# A nanobody against a Bacillaceae ABM domain-containing protein

The surface this nanobody covers, on an ABM domain-containing protein from Bacillaceae, spans a helical stretch and the neighbouring β-strands. It mixes hydrophobic side chains with charged ones.

Target sequence: MLIIHAKSFVKPEFKEEYLEKVNVMIAGSRKEEGNVSYSLFQDTENENAFMMVEVWRDAEAVALHEKSDHFVQFVTNAKEFFSAPLELKVFAGEEAKLS

Starting nanobody: EVQLLESGGGEVQPGGSLRLSCAASGFTTLPPYASWYRQAPGKQREWVSIIKLLGETDYAESVKGRFTISRDNAKNTLYLQMSSLRAEDTAVYYCARAYFPVEDGDEDGFDYWGQGTLVTVKP

The predicted pose of the binder on its target:
Amino acid sequence: MLIIHAKSFVKPEFKEEYLEKVNVMIAGSRKEEGNVSYSLFQDTENENAFMMVEVWRDAEAVALHEKSDHFVQFVTNAKEFFSAPLELKVFAGEEAKLS
Amino acid sequence: EVQLLESGGGEVQPGGSLRLSCAASGFTTLPPYASWYRQAPGKQREWVSIIKLLGETDYAESVKGRFTISRDNAKNTLYLQMSSLRAEDTAVYYCARAYFPVEDGDEDGFDYWGQGTLVTVKP
């Protein structure tokens, strides 16, 4: 199982358009067979910083996601939204059993 | 300031080997998509190889089986191991990095480029 944290810093003047476009990508991503979850969070200490928290079954699922129409369409214009470079972290593992 | 710096170029005999390095510095988060391009004298720059977010690799048909892309994330360094070198491999080699996936050969998708290192395969 792969967990991806993608942190975005969005220009204030593009925030409404960014949220509109990213919601389309979220909807498409959640329909992918290999997607476990795909959710966007806003930083409570910086209203223009967002984190996509993604969970994927395996590396093949991530590779298919990167070729999907909804991802490619988002990425085509994504650079114009951002005020700083994207921050990416990837973790490999399984959900820990509690108890 | 962010920088990509290639090294390891030089002269080599046909059939020889070289390992190129591309050191990245100044990045808060290292762009995970990394690629090698090359430009021979008088020709357009062409794609050589890519390594993607999770380590998947791909190669131009002209170098498959002879070149291996790899990286050492602890050293922020990208490598190109070149073997069975031919005269047509003579070029300036450039490394490039991006935060988003880049299709093979789509150099416009890369945000950061090095200055290049010359590889000369002797006649």
């Amino acid at each position: 199982m792969l967990i991806i944290h993608a942190k975005s810093f969005v220009k204030p003047e593009f925030k409404e358009e960014y949220l509109e476009k990213v919601n389309v990508m979220i909807a498409g991503s959640r329909k992918e067979e290999g997607n476990v979850s795909y959710s966007l969070f806003q930083d409570t200490e910086n209203e223009n910083a967002f984190m996509m928290v993604e969970v994927w079954r395996d590396a093949e699922a991530v590779a298919l996601h990167e070729k999907s129409d909804h991802f490619v369409q988002f990425v085509t214009n994504a650079k114009e939204f951002f005020s700083a470079p994207l921050e990416l972290k990837v973790f490999a593992g399984e959900e820990a059993k509690l108890s | 300031e962010v920088q990509l710096l290639e090294s390891g170029g030089g002269e080599v005999q046909p059939g020889g080997s070289l390992r190129l390095s591309c050191a990245a510095s100044g990045f808060t988060t290292l762009p995970p998509y990394a690629s090698w391009y090359r430009q021979a004298p008088g020709k357009q720059r062409e794609w050589v190889s890519i390594i993607k977010l999770l380590g998947e690799t791909d190669y131009a048909e002209s170098v498959k089986g002879r070149f291996t892309i790899s990286r050492d994330n602890a050293k922020n360094t990208l490598y190109l191991q070149m073997s069975s070198l031919r005269a047509e491999d003579t070029a300036v080699y450039y490394c490039a990095r991006a935060y988003f996936p880049v299709e093979d050969g789509d150099e416009d998708g890369f945000d950061y480029w090095g200055q290049g290192t010359l590889v000369t395969v002797k006649p």

Residues are numbered sequentially along each chain, without an antibody numbering scheme. All structures and binding outcomes here are computational estimates, and none has been measured.

Each step makes one substitution in the incumbent, the best binder so far, and only a predicted improvement is carried forward.

## Step 1: P101K

For P101K, in CDR3, predicted binding to the target is lower. The proline rests against target E66 and F71, whereas the lysine variant cannot be placed reliably. A flexible, charged residue may be a poor replacement for a ring that stiffens the loop. The starting design remains the incumbent.

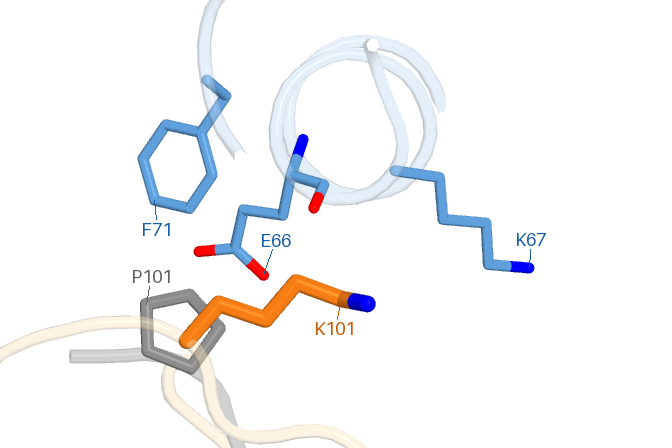
P101K beside target E66, K67 and F71, with the old side chain gray, the new one orange and target residues blue. These views use one predicted model apiece and draw its polar contacts as dashes; some don't hold up in repeat predictions, and the text doesn't count them.

## Step 2: Y99F

Y99F against the incumbent is a tie in predicted binding. Either ring at this CDR3 position lies against target P85 and L86, so the hydroxyl appears dispensable. Tyrosine stays.

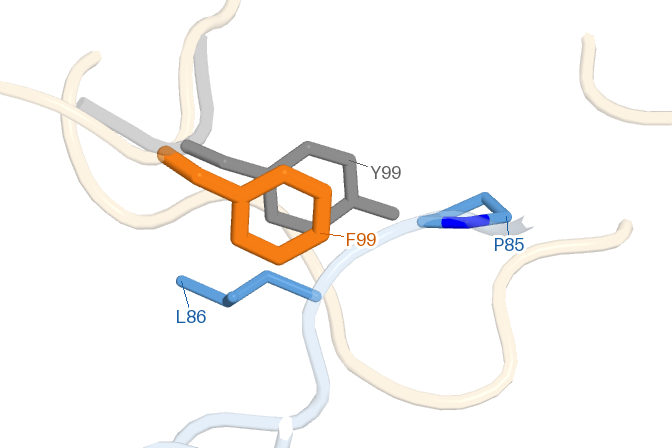
Y99F beside target P85 and L86.

## Step 3: G109Y

The G109Y variant shows unchanged binding in the model. The backbone of this CDR3 glycine hydrogen-bonds to target K79. Tyrosine instead leans on target T76, while binder L54 loses target L2. The gain and losses may cancel.

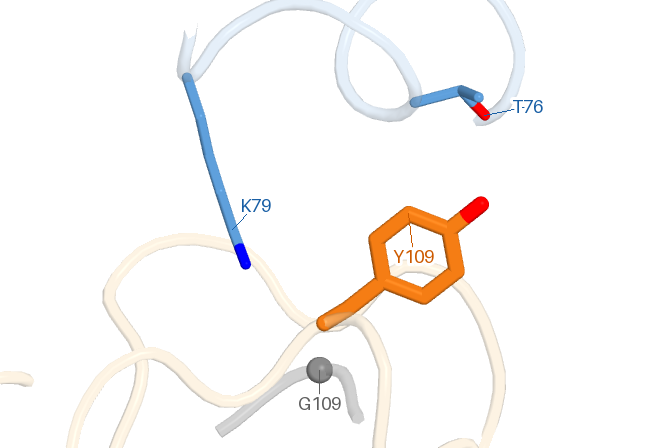
G109Y with target T76 and K79.

## Step 4: G109N

One would expect the G109N variant to bind just as tightly as the incumbent. Asparagine gives up the backbone hydrogen bond and only grazes target K79, suggesting that this design can spare the bond. Glycine stays.

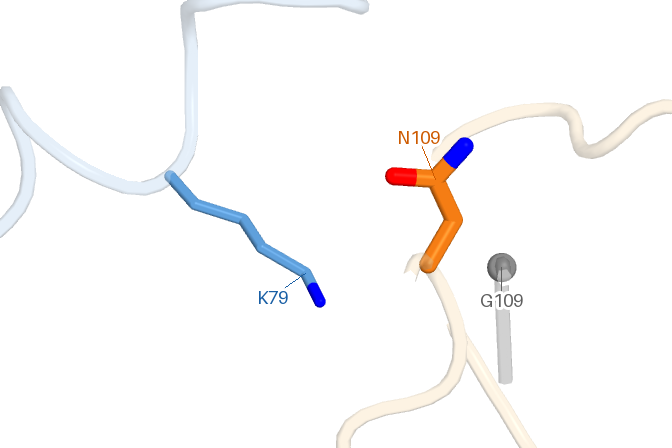
G109N near target K79.

## Step 5: Y99D

The Y99D variant's predicted affinity seems the same as the incumbent's. Aspartate keeps target P85 but loses L86. Other contacts shift, with binder P101 exchanging target E66 for V75 and binder E103 reaching target V72, which may compensate. The starting design still stands.

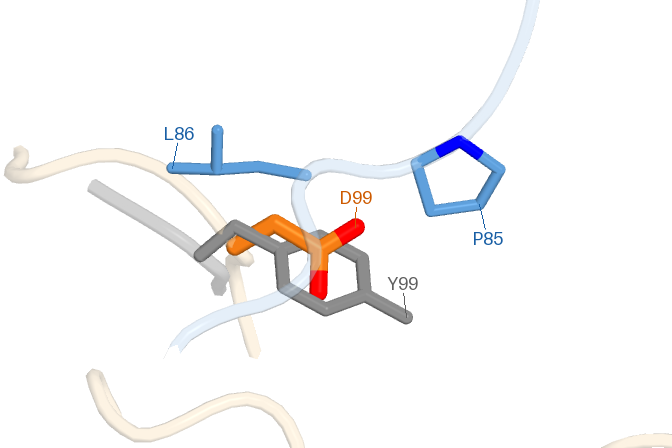
Y99D beside target P85 and L86.

## Step 6: Y33V

The prediction for Y33V is that binding is down. This CDR1 tyrosine presses against target E66 and hydrogen-bonds to it. The variant has no dependable modelled arrangement, perhaps because valine lacks both the reach and the hydroxyl.

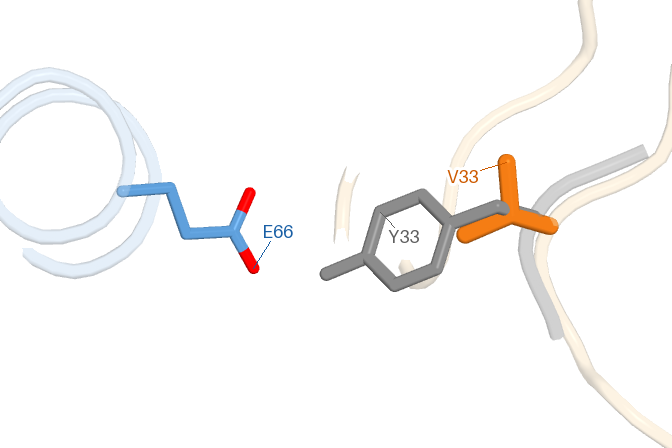
Y33V near target E66.

## Step 7: E103Y

For E103Y, in CDR3, computed binding is higher. Glutamate has no consistent partner, but tyrosine sits against target V72 and hydrogen-bonds to the backbone of target E66. An aromatic ring plausibly suits the nonpolar valine better than a carboxylate does. Although binder L54 loses target L2, the variant becomes the incumbent.

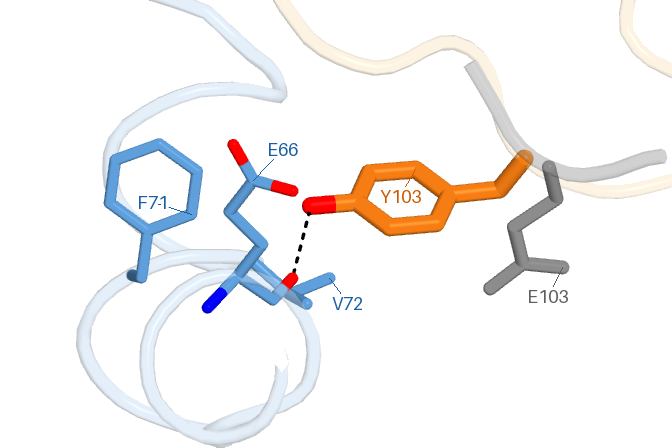
E103Y with target E66, F71 and V72.

## Step 8: Y103G

Between Y103G and the incumbent, the predicted binding advantage goes to the incumbent. Glycine loses the tyrosine's contacts with target E66 and V72 and merely brushes V75. Contacts also shift elsewhere, but the result supports a contribution from the tyrosine side chain itself, beyond removal of the original charge.

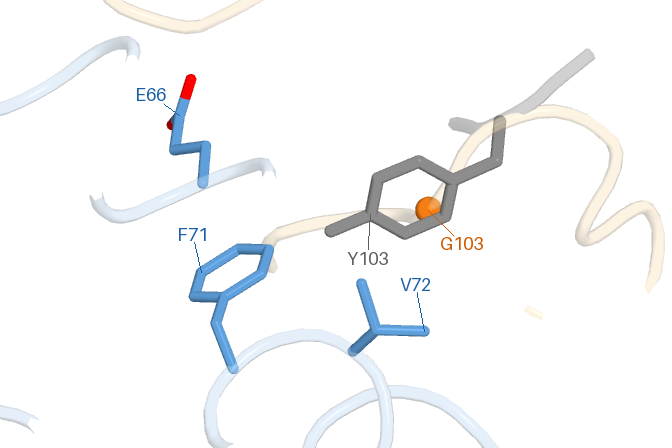
Y103G with target E66, F71 and V72.

## Step 9: Y33N

The Y33N variant shows poorer predicted binding. Asparagine can form hydrogen bonds, yet it loses target E66 and finds no lasting replacement, probably because it is too short. Among the accompanying shifts, a new salt bridge from binder D58 to target K67 does not rescue the variant.

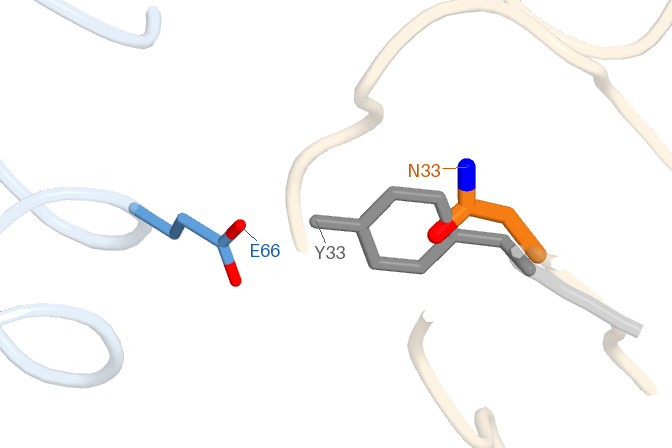
Y33N near target E66.

## Step 10: E56S

One would expect the E56S variant to bind more tightly than the incumbent. This CDR2 glutamate only skims target A63, and serine just skims A63 and E66. The benefit may be indirect, since removing bulk and negative charge near the acidic target E66 could let neighbours settle.

Binder K52 now meets target E66, binder L54 contacts target V90, and binder D58 forms a salt bridge with target K67. Binder P101 and Y103 lose their links to E66. The new incumbent carries E56S and E103Y.

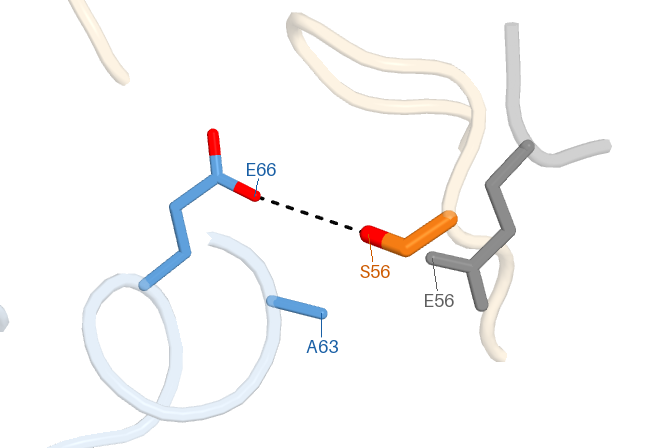
E56S beside target A63 and E66.

## Step 11: S56Y

The S56Y variant's modelled affinity seems lower than the incumbent's. Tyrosine lies against target A63 and K67, where serine made only glancing contact with the helix. The contacts do not explain the decline, though a preference for small residues would fit serine outranking both glutamate and tyrosine.

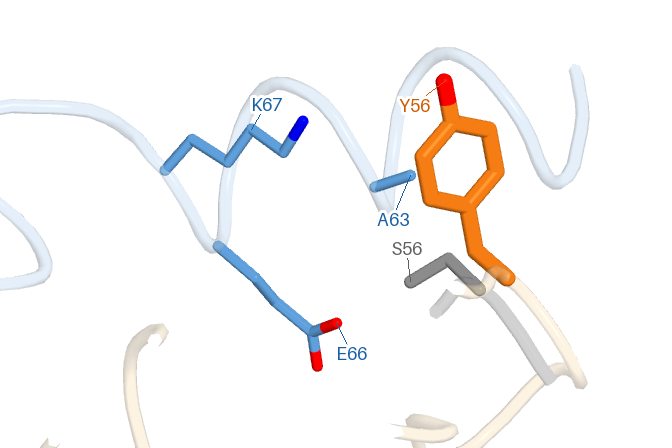
S56Y with target A63, E66 and K67.

## Step 12: L54Y

The prediction for L54Y is that binding is sharply down. This CDR2 leucine nestles among target A59, V62 and V90. Tyrosine keeps A59 and V90 but trades V62 for L2. Its rigid ring and polar tip may fit this hydrophobic spot between helix and strand poorly. Leucine stays.

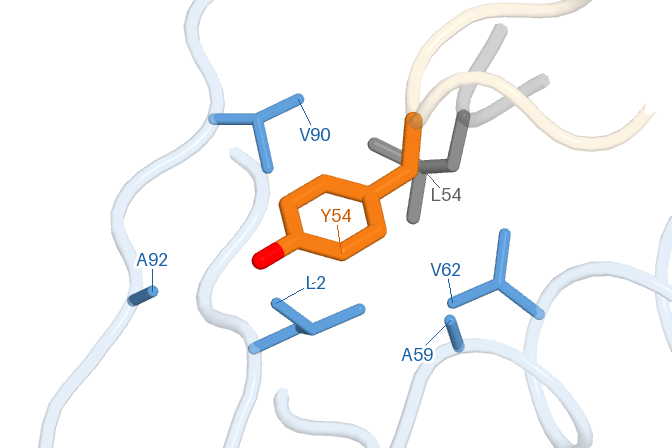
L54Y among target L2, A59, V62, V90 and A92.

## Step 13: L53W

For L53W, also in CDR2, predicted binding is higher. Leucine contacts target V90 and makes a backbone hydrogen bond to target E66. Tryptophan spreads across target I4, L88, K89 and V90 and also hydrogen-bonds to E66.

The broad indole probably covers the largely nonpolar strand surface better, outweighing binder L54's lost contact with target A59. W53 joins S56 and Y103 in the incumbent.

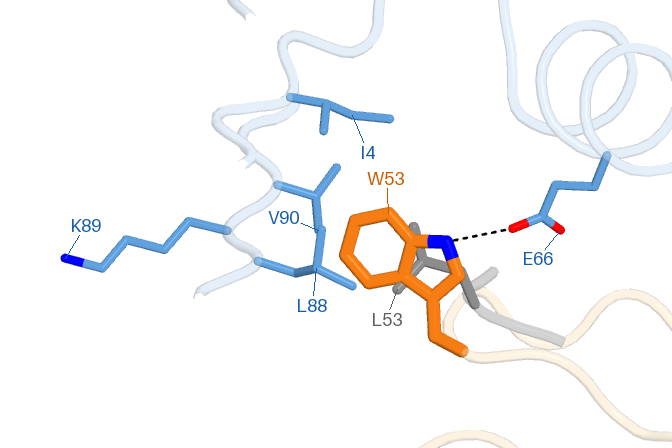
L53W among target I4, E66, L88, K89 and V90.

## Step 14: F100V

F100V against the incumbent gives the incumbent a large advantage in predicted binding. This CDR3 phenylalanine sits among target V75, A78, K79, F82 and L86, of which valine reaches only F82, presumably leaving a hydrophobic hollow underfilled. The backbone hydrogen bond to K79 also passes from binder G109 to D108.

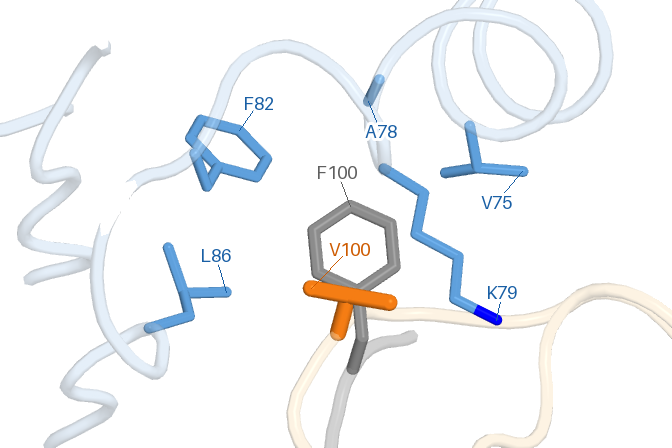
F100V among target V75, A78, K79, F82 and L86.

## Step 15: Y33M

The Y33M variant shows poorer computed binding. Methionine loses the hydrogen bond to target E66 and only grazes target L88. Taken with valine and asparagine, it suggests that this position needs length and a hydrogen-bond donor together.

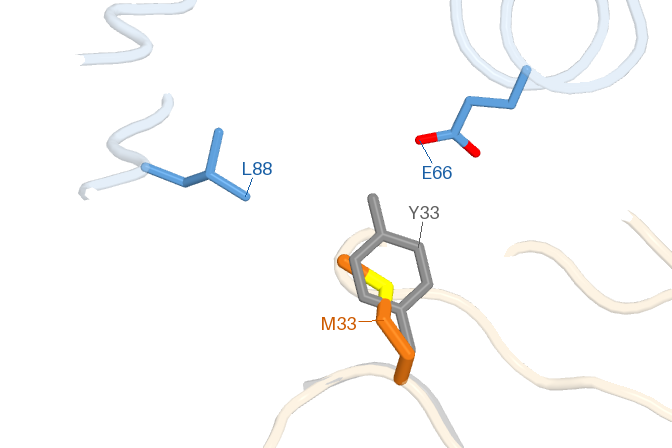
Y33M with target E66 and L88.

## Step 16: G109D

One would expect the G109D variant to bind far more weakly than the incumbent. Glycine's backbone bonds to target K79, while the variant yields no trustworthy placement.

Losing that bond is an incomplete explanation, since tyrosine and asparagine lose it harmlessly in the starting design. Another negative charge may disturb the already acidic CDR3, although the incumbent has also changed since those comparisons.

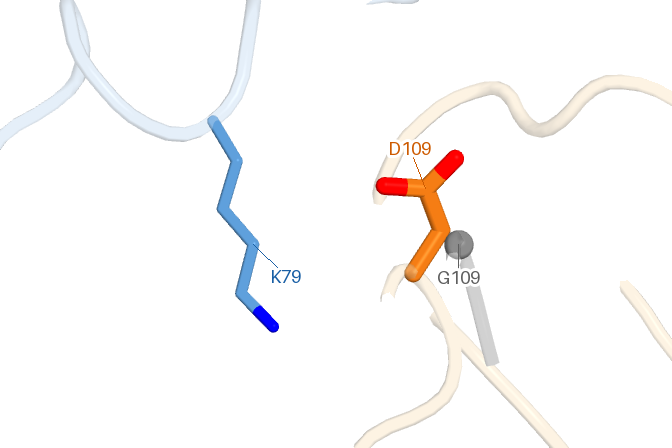
G109D near target K79.

## Step 17: F100I

The F100I variant's predicted affinity seems lower than the incumbent's. Isoleucine retains target K79 and F82 but misses V75, A78 and L86, and the backbone bond to K79 again moves to binder D108. The penalty is smaller than with valine, consistent with a site that rewards hydrophobic bulk. Phenylalanine stays.

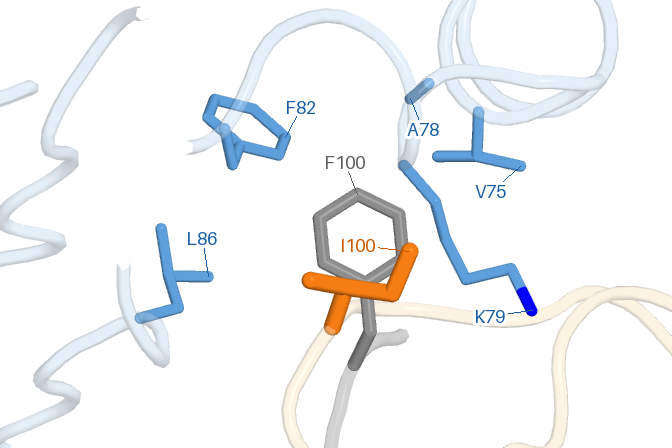
F100I among target V75, A78, K79, F82 and L86.

## The final design

The best design combines L53W, E56S and E103Y. Its predicted binding is far better than the starting nanobody's, and its interface is modelled with confidence.

Final sequence: EVQLLESGGGEVQPGGSLRLSCAASGFTTLPPYASWYRQAPGKQREWVSIIKWLGSTDYAESVKGRFTISRDNAKNTLYLQMSSLRAEDTAVYYCARAYFPVYDGDEDGFDYWGQGTLVTVKP

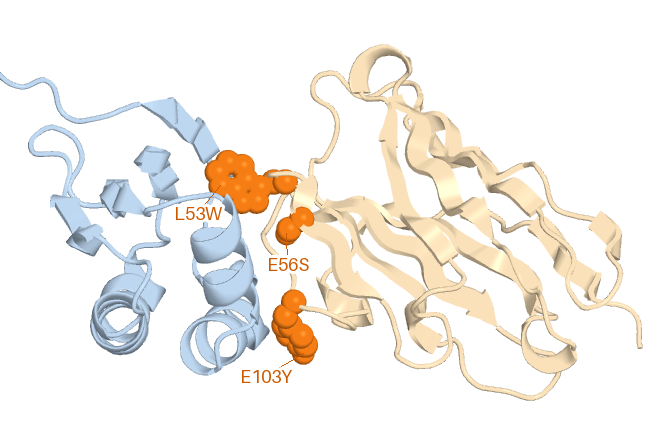
The final complex, with the target pale blue, the binder pale orange and side chains that differ from the start as orange spheres.

## What this target wants from a binder

The predictions favor well-fitted cover for the target's nonpolar surfaces. Binder W53 lays a broad ring across the strands, while the aliphatic L54 fits against target V62 and V90. In CDR3, F100 fills the site around target F82 and L86, P101 meets target F71 and L86, and Y103 covers target V72 and V75.

They also favor polar partners for the target's charges. Binder Y33 offers target E66 a long hydrogen-bond donor, with W53 bonding there too. The acidic binder residues D58 and D111 pair with target K67 and K79 respectively, though no substitution tests them directly. Binder position 56 does best with a small, neutral serine, and position 99 appears tolerant.

The predictions argue against shrinking binder F100 or Y103, replacing Y33, or introducing tyrosine at 54 or 56, lysine at 101 or aspartate at 109.